The target is a CBS domain-containing protein: MHAAEICTRHVVYIDRKASIREAAQSMRGHHVGALVITDQPNGERVPAGIITDRDIAIAVVAAGIQPENLTVEDVMNRNVATCTESEDLFDIITTMLARSVRRLPVVNDKGGLVGMVSADDLYGALSTHLRMLSQALAREQVREMEVRA

The starting antibody Fv, with VH and VL each numbered sequentially, is: VH: EVQLQESGPSLVKPSQTLSLTCSVTGDFIGGMSLSWIRKFPGNKLEYMGYIPDTGGTDYHPSLKSRISITRDTSKNQYYLQLNSVTTEDTATYYCASSAQDVWGAGTTVTVSS VL: DIVLTQSPATLSVTPGDSVSLSCRASQSVRDFLHWYQQKSHESPRLLIKYATNLMSGIPSRFSGSGSGTDFTLSINSVETEDFGMYFCQQKFGKHDTFGGGTKLEIK

Predicted complex (target, then binder):
Amino acid sequence: MHAAEICTRHVVYIDRKASIREAAQSMRGHHVGALVITDQPNGERVPAGIITDRDIAIAVVAAGIQPENLTVEDVMNRNVATCTESEDLFDIITTMLARSVRRLPVVNDKGGLVGMVSADDLYGALSTHLRMLSQALAREQVREMEVRA
Amino acid sequence: EVQLQESGPSLVKPSQTLSLTCSVTGDFIGGMSLSWIRKFPGNKLEYMGYIPDTGGTDYHPSLKSRISITRDTSKNQYYLQLNSVTTEDTATYYCASSAQDVWGAGTTVTVSS
Amino acid sequence: DIVLTQSPATLSVTPGDSVSLSCRASQSVRDFLHWYQQKSHESPRLLIKYATNLMSGIPSRFSGSGSGTDFTLSINSVETEDFGMYFCQQKFGKHDTFGGGTKLEIK
């Protein structure tokens, strides 16, 4: 399985100049824990940042700053970890572990954003692989009985 | 490549409304955000406002009562409207991408009777 | 509003000289400070974003340094195409502001 088959194509964007309050409201309204910020340097929507509900909690609570006085750009991670459409399940998991993230934007050959892969998507793909292995074991046993029969 | 081009009148009388168009070529403006910036005689640059792809526009407080920034995705265009202009609004007007790495060529507007 | 003060207002140099342009903010803008070049009859061109990050296509003789309130644009060995206006811009918070500019001119 590759990122192209695993990922969610419904990415929630937010503008870099939106307030942190607006970001939190968007996360609440769309039931997501992360928002993506993009630039369009060559006609491609390139990930420029990612902001999570954890980032907001730390920026507001730890700093004691009003959410209206910070923008998304002030808080977002500008060093966005991504994966390509052709990366497989193991590559994606390895990147999530190495970068300590639960979500990766998925990009095309030009760096353009096409989707998001989350840990939940990976659990679904892993469950599929486990079911396939169980089916292969069952088919081997049936095949063995048919040959000996 | 994305390219931006401003157009509109070069002369506007005081108290009238200044209307400018920013035409975008090389990509669809869905997914884009845009700023309007002006440069006064004497080389002072001023941010005027910002229209995101989603969400509400943001205007500089000094202009908020008389500025409007809109877009038409079917024409791939952005618009600036500035009401009740005075001679102090004489400037070169630019549209620029959200990261301000792509700018239009600018259009000079003189406000004079 | 955050005020950006650029100095000097004018800098006259000979091609081959190395120069430094200053931008000082009235309060910390962290690294949210960007540098533009504007030549006569042209639109501004982004040179450096986030104080130090050189934009693609900009010659390596340009560099940026600083954080907080004090920022510097350096040009190592000025070339004839480098003459023009240089602006700093801060983008911390909602409202961008620009410095008054430094004119780099031939001596």
């Amino acid at each position: 399985m590759h990122a192209a088959e695993i990922c969610t194509r419904h990415v929630v964007y937010i503008d870099r100049k939106a307030s942190i309050r607006e970001a939190a409201q968007s996360m609440r309204g769309h039931h997501v824990g992360a928002l993506v910020i993009t630039d369009q340097p060559n006609g491609e929507r390139v990930p420029a940042g990612i902001i999570t509900d954890r980032d907001i909690a730390i920026a507001v609570v730890a700093a004691g700053i009003q959410p209206e006085n910070l923008t998304v750009e002030d808080v977002m991670n500008r060093n966005v970890a991504t994966c390509t459409e052709s990366e497989d399940l193991f590559d994606i998991i390895t990147t999530m572990l190495a970068r300590s993230v639960r979500r990766l934007p998925v990009v095309n050959d030009k760096g353009g954003l096409v989707g998001m892969v989350s840990a939940d998507d990976l659990y679904g793909a892993l469950s599929t692989h486990l079911r396939m292995l169980s089916q292969a074991l069952a088919r081997e046993q049936v095949r063995e009985m048919e040959v000996r029969a | 490549e994305v390219q931006l081009q401003e157009s509109g009148p070069s002369l506007v009388k005081p108290s009238q409304t200044l209307s400018l168009t920013c035409s975008v070529t090389g990509d669809f403006i869905g997914g884009m955000s845009l700023s309007w910036i002006r440069k006064f005689p004497g080389n002072k640059l001023e941010y005027m406002g910002y229209i995101p792809d989603t969400g509400g526009t943001d205007y500089h407080p000094s202009l908020k009562s008389r500025i409007s920034i809109t877009r038409d995705t079917s024409k791939n265009q952005y618009y600036l409207q500035l009401n009740s202009v005075t001679t102090e609004d004489t400037a070169t007007y630019y549209c620029a991408s959200s990261a301000q790495d792509v700018w239009g060529a600018g259009t000079t507007v003189t406000v004079s009777s | 509003d955050i005020v950006l003060t650029q100095s000097p207002a004018t800098l006259s140099v000979t091609p081959g000289d190395s120069v430094s342009l200053s931008c000082r903010a009235s309060q910390s803008v962290r690294d949210f400070l960007h540098w533009y070049q504007q030549k006569s009859h042209e639109s501004p061109r982004l040179l450096i974003k986030y104080a130090t990050n050189l934009m693609s296509g900009i010659p390596s003789r340009f560099s940026g340094s600083g954080s907080g309130t004090d920022f510097t644009l350096s040009i190592n060995s000025v070339e004839t195409e480098d003459f023009g206006m240089y602006f700093c811009q801060q983008k911390f918070g909602k409202h961008d502001t620009f410095g008054g500019g430094t004119k780099l001119e031939i001596k």

All structures and binding outcomes here are predicted by computation, and none is measured in an experiment.

The first variant combines VH S98->R with VL Y50->D. In the starting design, VH S98 only grazes target R16 and D39, while VL Y50 hydrogen-bonds to target E73 and rests against R78. The bottom line on this pair is far poorer predicted binding. The variant has no reliably modelled position on the target, so its new contacts are unknown. An arginine may be repelled by target R16, and an aspartate gives up the aromatic ring while bringing negative charge near target E73. Either replacement could be responsible, and the starting design remains the running best.

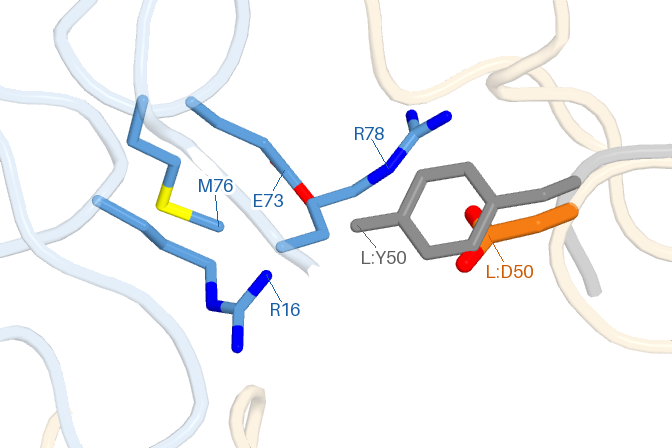
VL Y50->D is laid onto the earlier design's pose, with the old side chain in gray, the new one in orange, and target R16, E73, M76 and R78 in blue. The close-ups each come from a single predicted structure, whose polar contacts are dashed; some don't hold up in repeat predictions, and the text doesn't count them.

VL K94->W replaces a CDR-L3 lysine that lies against target T71. This variant's predicted affinity is much lower than that of the running best, and it is dropped. No dependable model of the complex emerges. A likely explanation is that a bulky, rigid indole cannot fit where a slender, flexible lysine does.

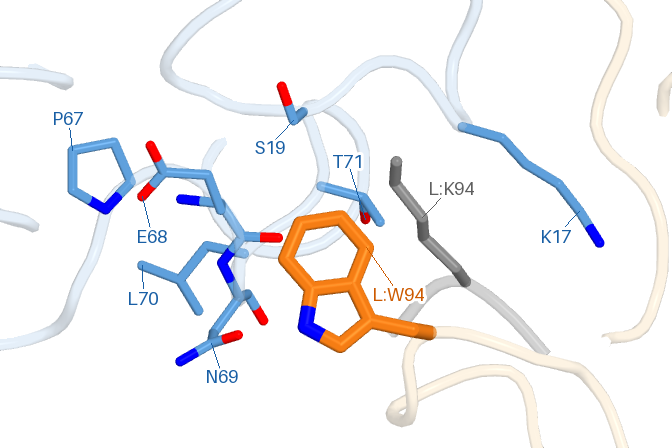
VL K94->W is laid onto the earlier pose near target K17, S19, E68 and T71.

VH F28->S and VL V29->I come together, one in the first CDR of each chain. Neither original residue keeps up a contact with the target. Once these replacements are made, the modelled interaction is strengthened, and both enter the running best. The new residues make no lasting target contact either, so contacts do not explain the gain. An effect on loop shape is possible, but neither replacement can be credited alone.

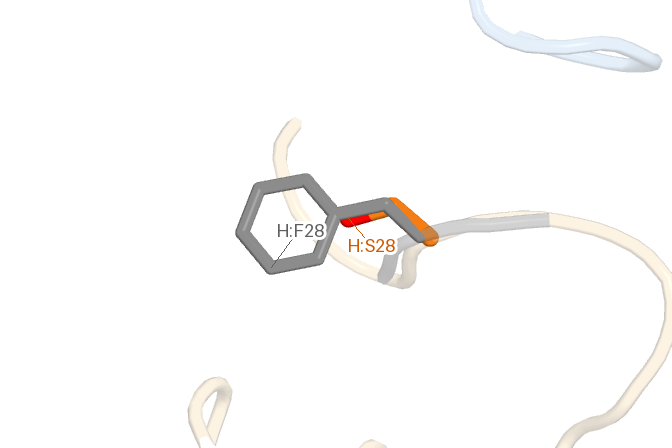
VH F28->S is shown with the old binder laid onto the new pose and no target residue near enough to draw.

VL Y50->K changes only the CDR-L2 tyrosine that hydrogen-bonds to target E73 and leans on R78. Upon this replacement, the complex is predicted to form far less readily, so the tyrosine stays. The variant cannot be placed on the target with confidence. Lysine might seem a natural partner for target E73, but it would also put positive charge beside target R78. Tyrosine probably suits this mixed patch because its hydroxyl serves the acid while its ring supports the arginine.

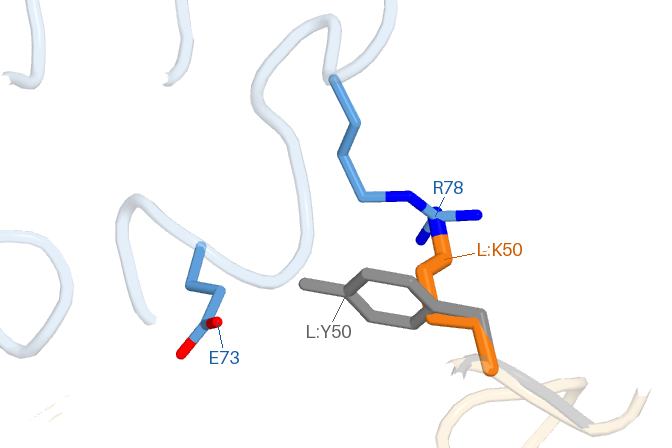
VL Y50->K is laid onto the earlier pose beside target E73 and R78.

The next variant pairs VH Y50->I with VL D31->E. This other tyrosine, in CDR-H2, hydrogen-bonds to target D15 and lies across D15 and K17, while VL D31 forms a salt bridge with target R78. With both replacements in place, the binder is expected to bind much worse, and neither is kept. There is no trustworthy bound structure to inspect. Isoleucine cannot supply the tyrosine's hydrogen bond, and glutamate keeps the aspartate's charge but may be too long for the salt bridge. Their effects cannot be separated here.

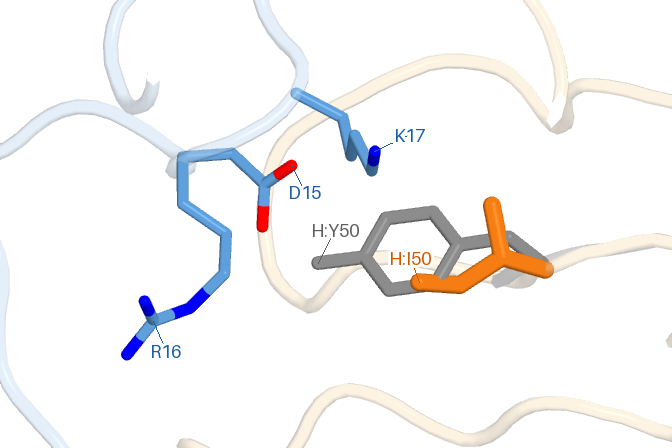
VH Y50->I is laid onto the earlier pose with target D15, R16 and K17.

VH S98->T adds a methyl group to the CDR-H3 serine that brushes target R16 and D39. The net result is essentially unchanged predicted binding, and the running best keeps serine. The threonine has no persistent contact with the target. Presumably the serine contributes too little in this design for such a modest change to matter.

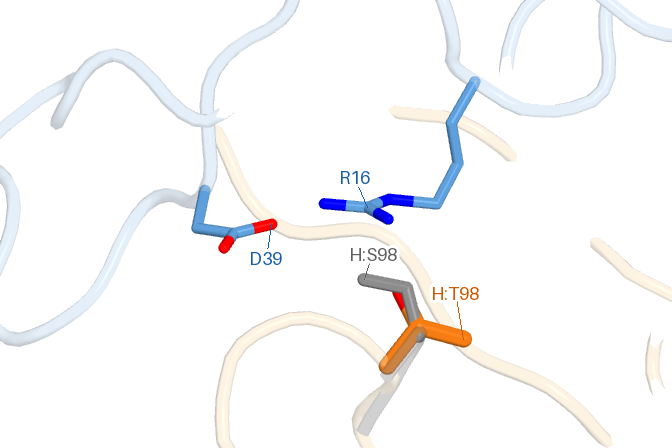
VH S98->T is shown with target R16 and D39.

VL F92->M replaces a CDR-L3 phenylalanine that sits against target D74. The variant's computed affinity seems about the same as that of the running best, which stays as it is. Methionine only skims target D74. Loosening this contact at no clear cost suggests that the ring gains little from lying beside an aspartate.

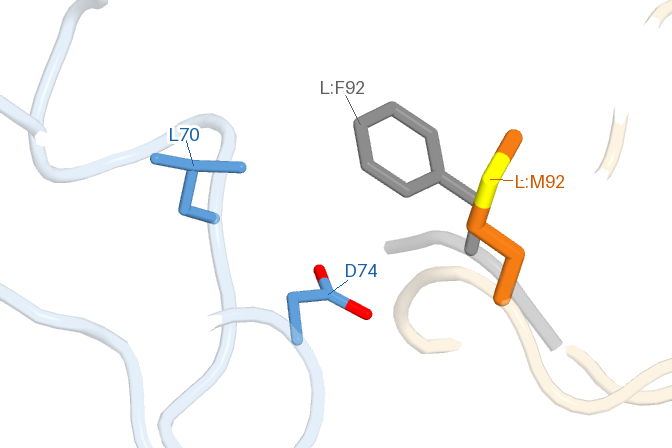
VL F92->M is shown with target L70 and D74.

VL K91->S shortens the neighbouring lysine, which has only marginal contact with target K17, E73 and D74. Once it is made, the predicted interaction is stronger, and the serine joins the running best. VL S91 makes a backbone hydrogen bond to target K17. Elsewhere, framework residue VL K49 comes close to target R16, a pairing of like charges. The old lysine forms no salt bridge with either acid, so removing it may relieve crowding and repulsion near target K17 at little cost.

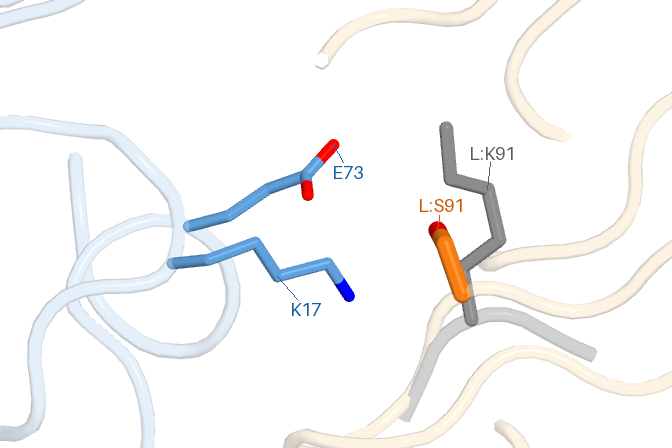
VL K91->S is shown with target K17 and E73.

VL F32->R and VL Y50->V exchange two aromatic residues at once. VL F32, in CDR-L1, covers target E73 and D74, and VL Y50 engages target E73 and R78. Upon this double replacement, the modelled complex forms far less readily, and the variant is set aside. No convincing bound arrangement is found. The loss agrees with the earlier variants lacking VL Y50, so it says little about whether arginine alone could work beside the two target acids.

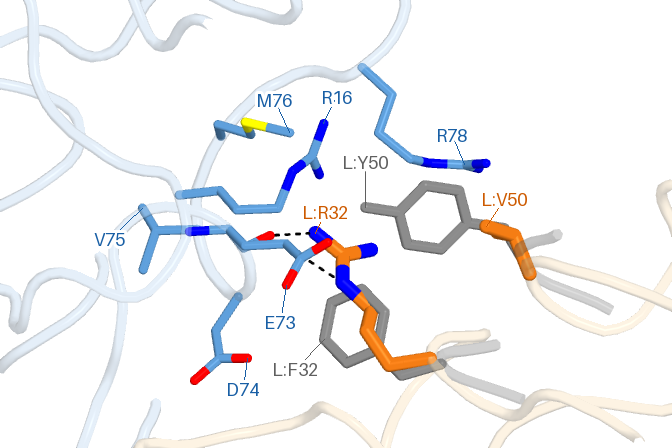
VL F32->R and VL Y50->V are shown with target R16, E73, D74, M76 and R78.

VL F92->I is combined with VL K94->R. In the running best, VL F92 rests on target D74, and VL K94 lightly touches target K17, S19, E68 and T71. With this pair in place, the binder is expected to bind about as well as before, and neither replacement is carried forward. The isoleucine just reaches target D74, and the arginine makes glancing contacts with target K17, A18, S19, E22 and T71. Unlike tryptophan, arginine keeps VL position 94 flexible and positive, which may be why it is tolerated.

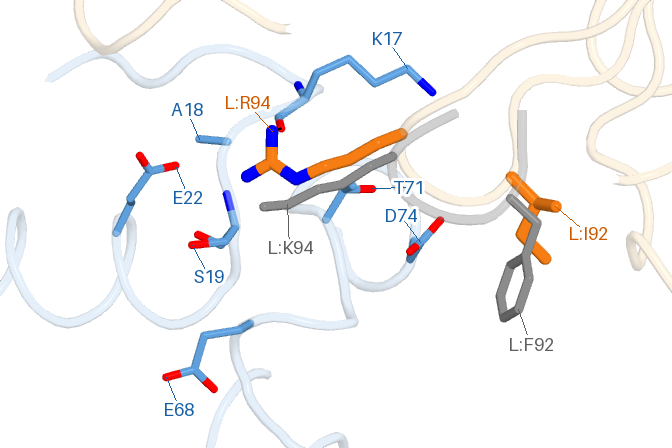
VL K94->R and VL F92->I are shown with target K17, A18, S19, E22, E68, T71 and D74.

VH I29->L alters a CDR-H1 isoleucine that has no consistent target contact. On balance, predicted binding is unaffected, so isoleucine is retained. The leucine nevertheless settles against the target loop at Q40, G43, E44 and R45. In addition, VH V2 now meets target N42, and VL Y50 packs against target E73. Extra contacts in a model need not improve the outcome, perhaps because burying a polar loop carries a cost of its own.

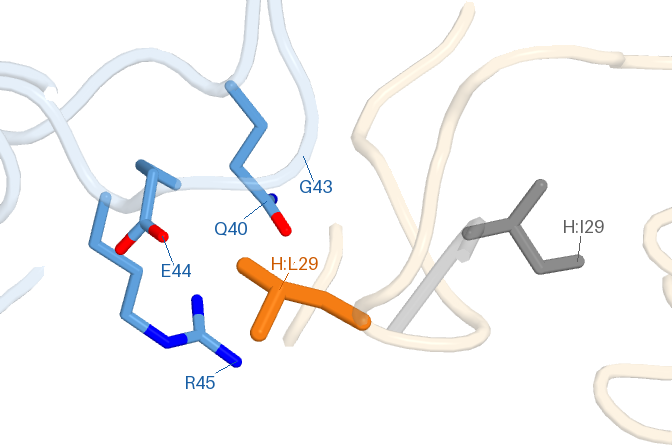
VH I29->L is shown with the old binder laid onto the new pose, beside target Q40, G43, E44 and R45.

Another variant joins VL F32->Y to VL G93->T. The phenylalanine lies over target E73 and D74, and the glycine's backbone hydrogen-bonds to target K17 and D74. Compared with the running best, this variant has far lower predicted affinity and is discarded. Its placement is too uncertain to assign contacts. The added hydroxyl may crowd the target, or threonine may disfavor a backbone shape that glycine allows, but neither replacement is tested alone.

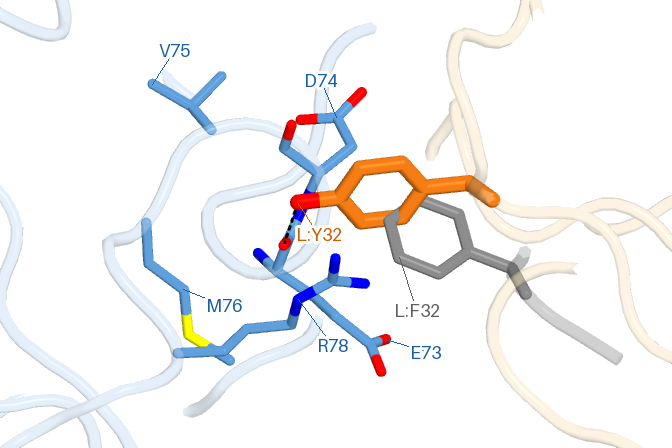
VL F32->Y is shown with target E73, D74, V75, M76 and R78.

VH P52->L replaces a CDR-H2 proline that contacts target D15. Once this replacement is made, the computed interaction is strengthened, and the variant becomes the running best. Leucine keeps the contact with target D15 and extends to K17 and A18, probably filling space that proline cannot reach. The wider interface shifts too. VH V2 gains contact with target P41 and N42, and VH I29 with target G43. Meanwhile, VL S91 and VL G93 lose their backbone hydrogen bonds to target K17, and VL F92 no longer packs against target D74. The benefit may therefore come partly from a reseating of the whole binder.

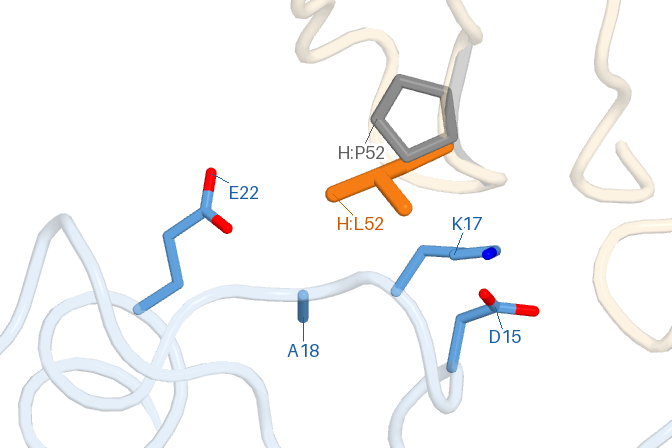
VH P52->L is shown with target D15, K17, A18 and E22.

VH I29->L returns in this new setting, where the isoleucine already lies against target G43, E44 and R45. Upon the replacement, the complex is predicted to form about as readily, and isoleucine again stays. Leucine adds a contact with target Q40, while VH V2 and VH V102 lose theirs with target P41. These changes may offset each other, though the simplest reading of both variants is that either aliphatic residue serves here.

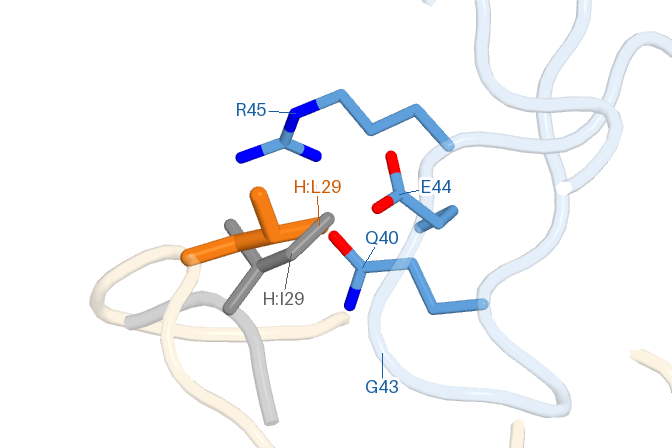
VH I29->L is shown with target Q40, G43, E44 and R45.

The best design overall carries VH F28->S, VH P52->L, VL V29->I and VL K91->S, and is predicted to bind far better than the starting design. Its sequence is: VH: EVQLQESGPSLVKPSQTLSLTCSVTGDSIGGMSLSWIRKFPGNKLEYMGYILDTGGTDYHPSLKSRISITRDTSKNQYYLQLNSVTTEDTATYYCASSAQDVWGAGTTVTVSS VL: DIVLTQSPATLSVTPGDSVSLSCRASQSIRDFLHWYQQKSHESPRLLIKYATNLMSGIPSRFSGSGSGTDFTLSINSVETEDFGMYFCQQSFGKHDTFGGGTKLEIK

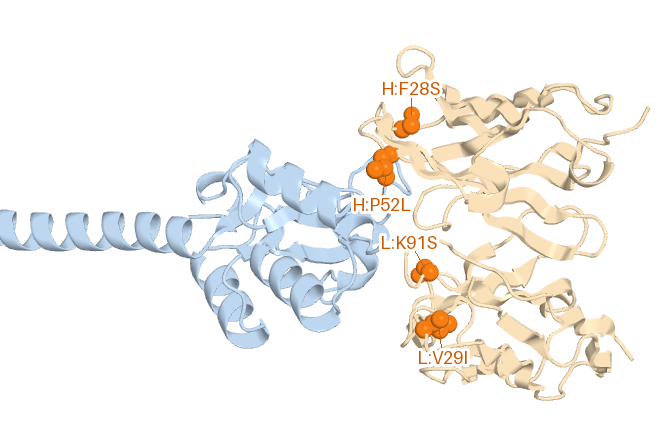
The whole final complex is shown with the target in pale blue, the binder in pale orange, and side chains that differ from the start as orange spheres.

Against the target patch of E73, D74 and R78, the predictions favor aromatic side chains supported by well-placed polar groups. The evidence is clearest for VL Y50, which in the final model hydrogen-bonds to target R16 and E73 and lies against R78. VL F32 covers target E73 and D74, and VL D31 forms a salt bridge with target R78. VL R30 and the backbone of VL G93 hydrogen-bond to target D74. At VL position 91, a small, neutral serine is preferred over lysine and ends up hydrogen-bonded to target E73.

Along target D15 to A18, the predictions favor leucine over proline at VH position 52, within a polar surround. VH S33 and VH S98 hydrogen-bond to target D15, VH Y50 bonds to the backbone of target K17, and VL D96 pairs with that lysine's charge. The target loop from P41 to R45 is met by aliphatic VH V2, VH I29 and VH V102, with a salt bridge from VH D53 to target R45. VH S28 and VL I29 are favored as a pair, for reasons the contacts do not reveal.

The mild replacements tried at VH positions 29 and 98 and VL positions 92 and 94 make little predicted difference. The predictions argue directly against lysine at VL position 50 and tryptophan at VL position 94. On the weaker evidence of paired replacements, they also favor avoiding arginine at VH position 98 and leaving VH Y50, VL D31, VL F32 and VL G93 intact.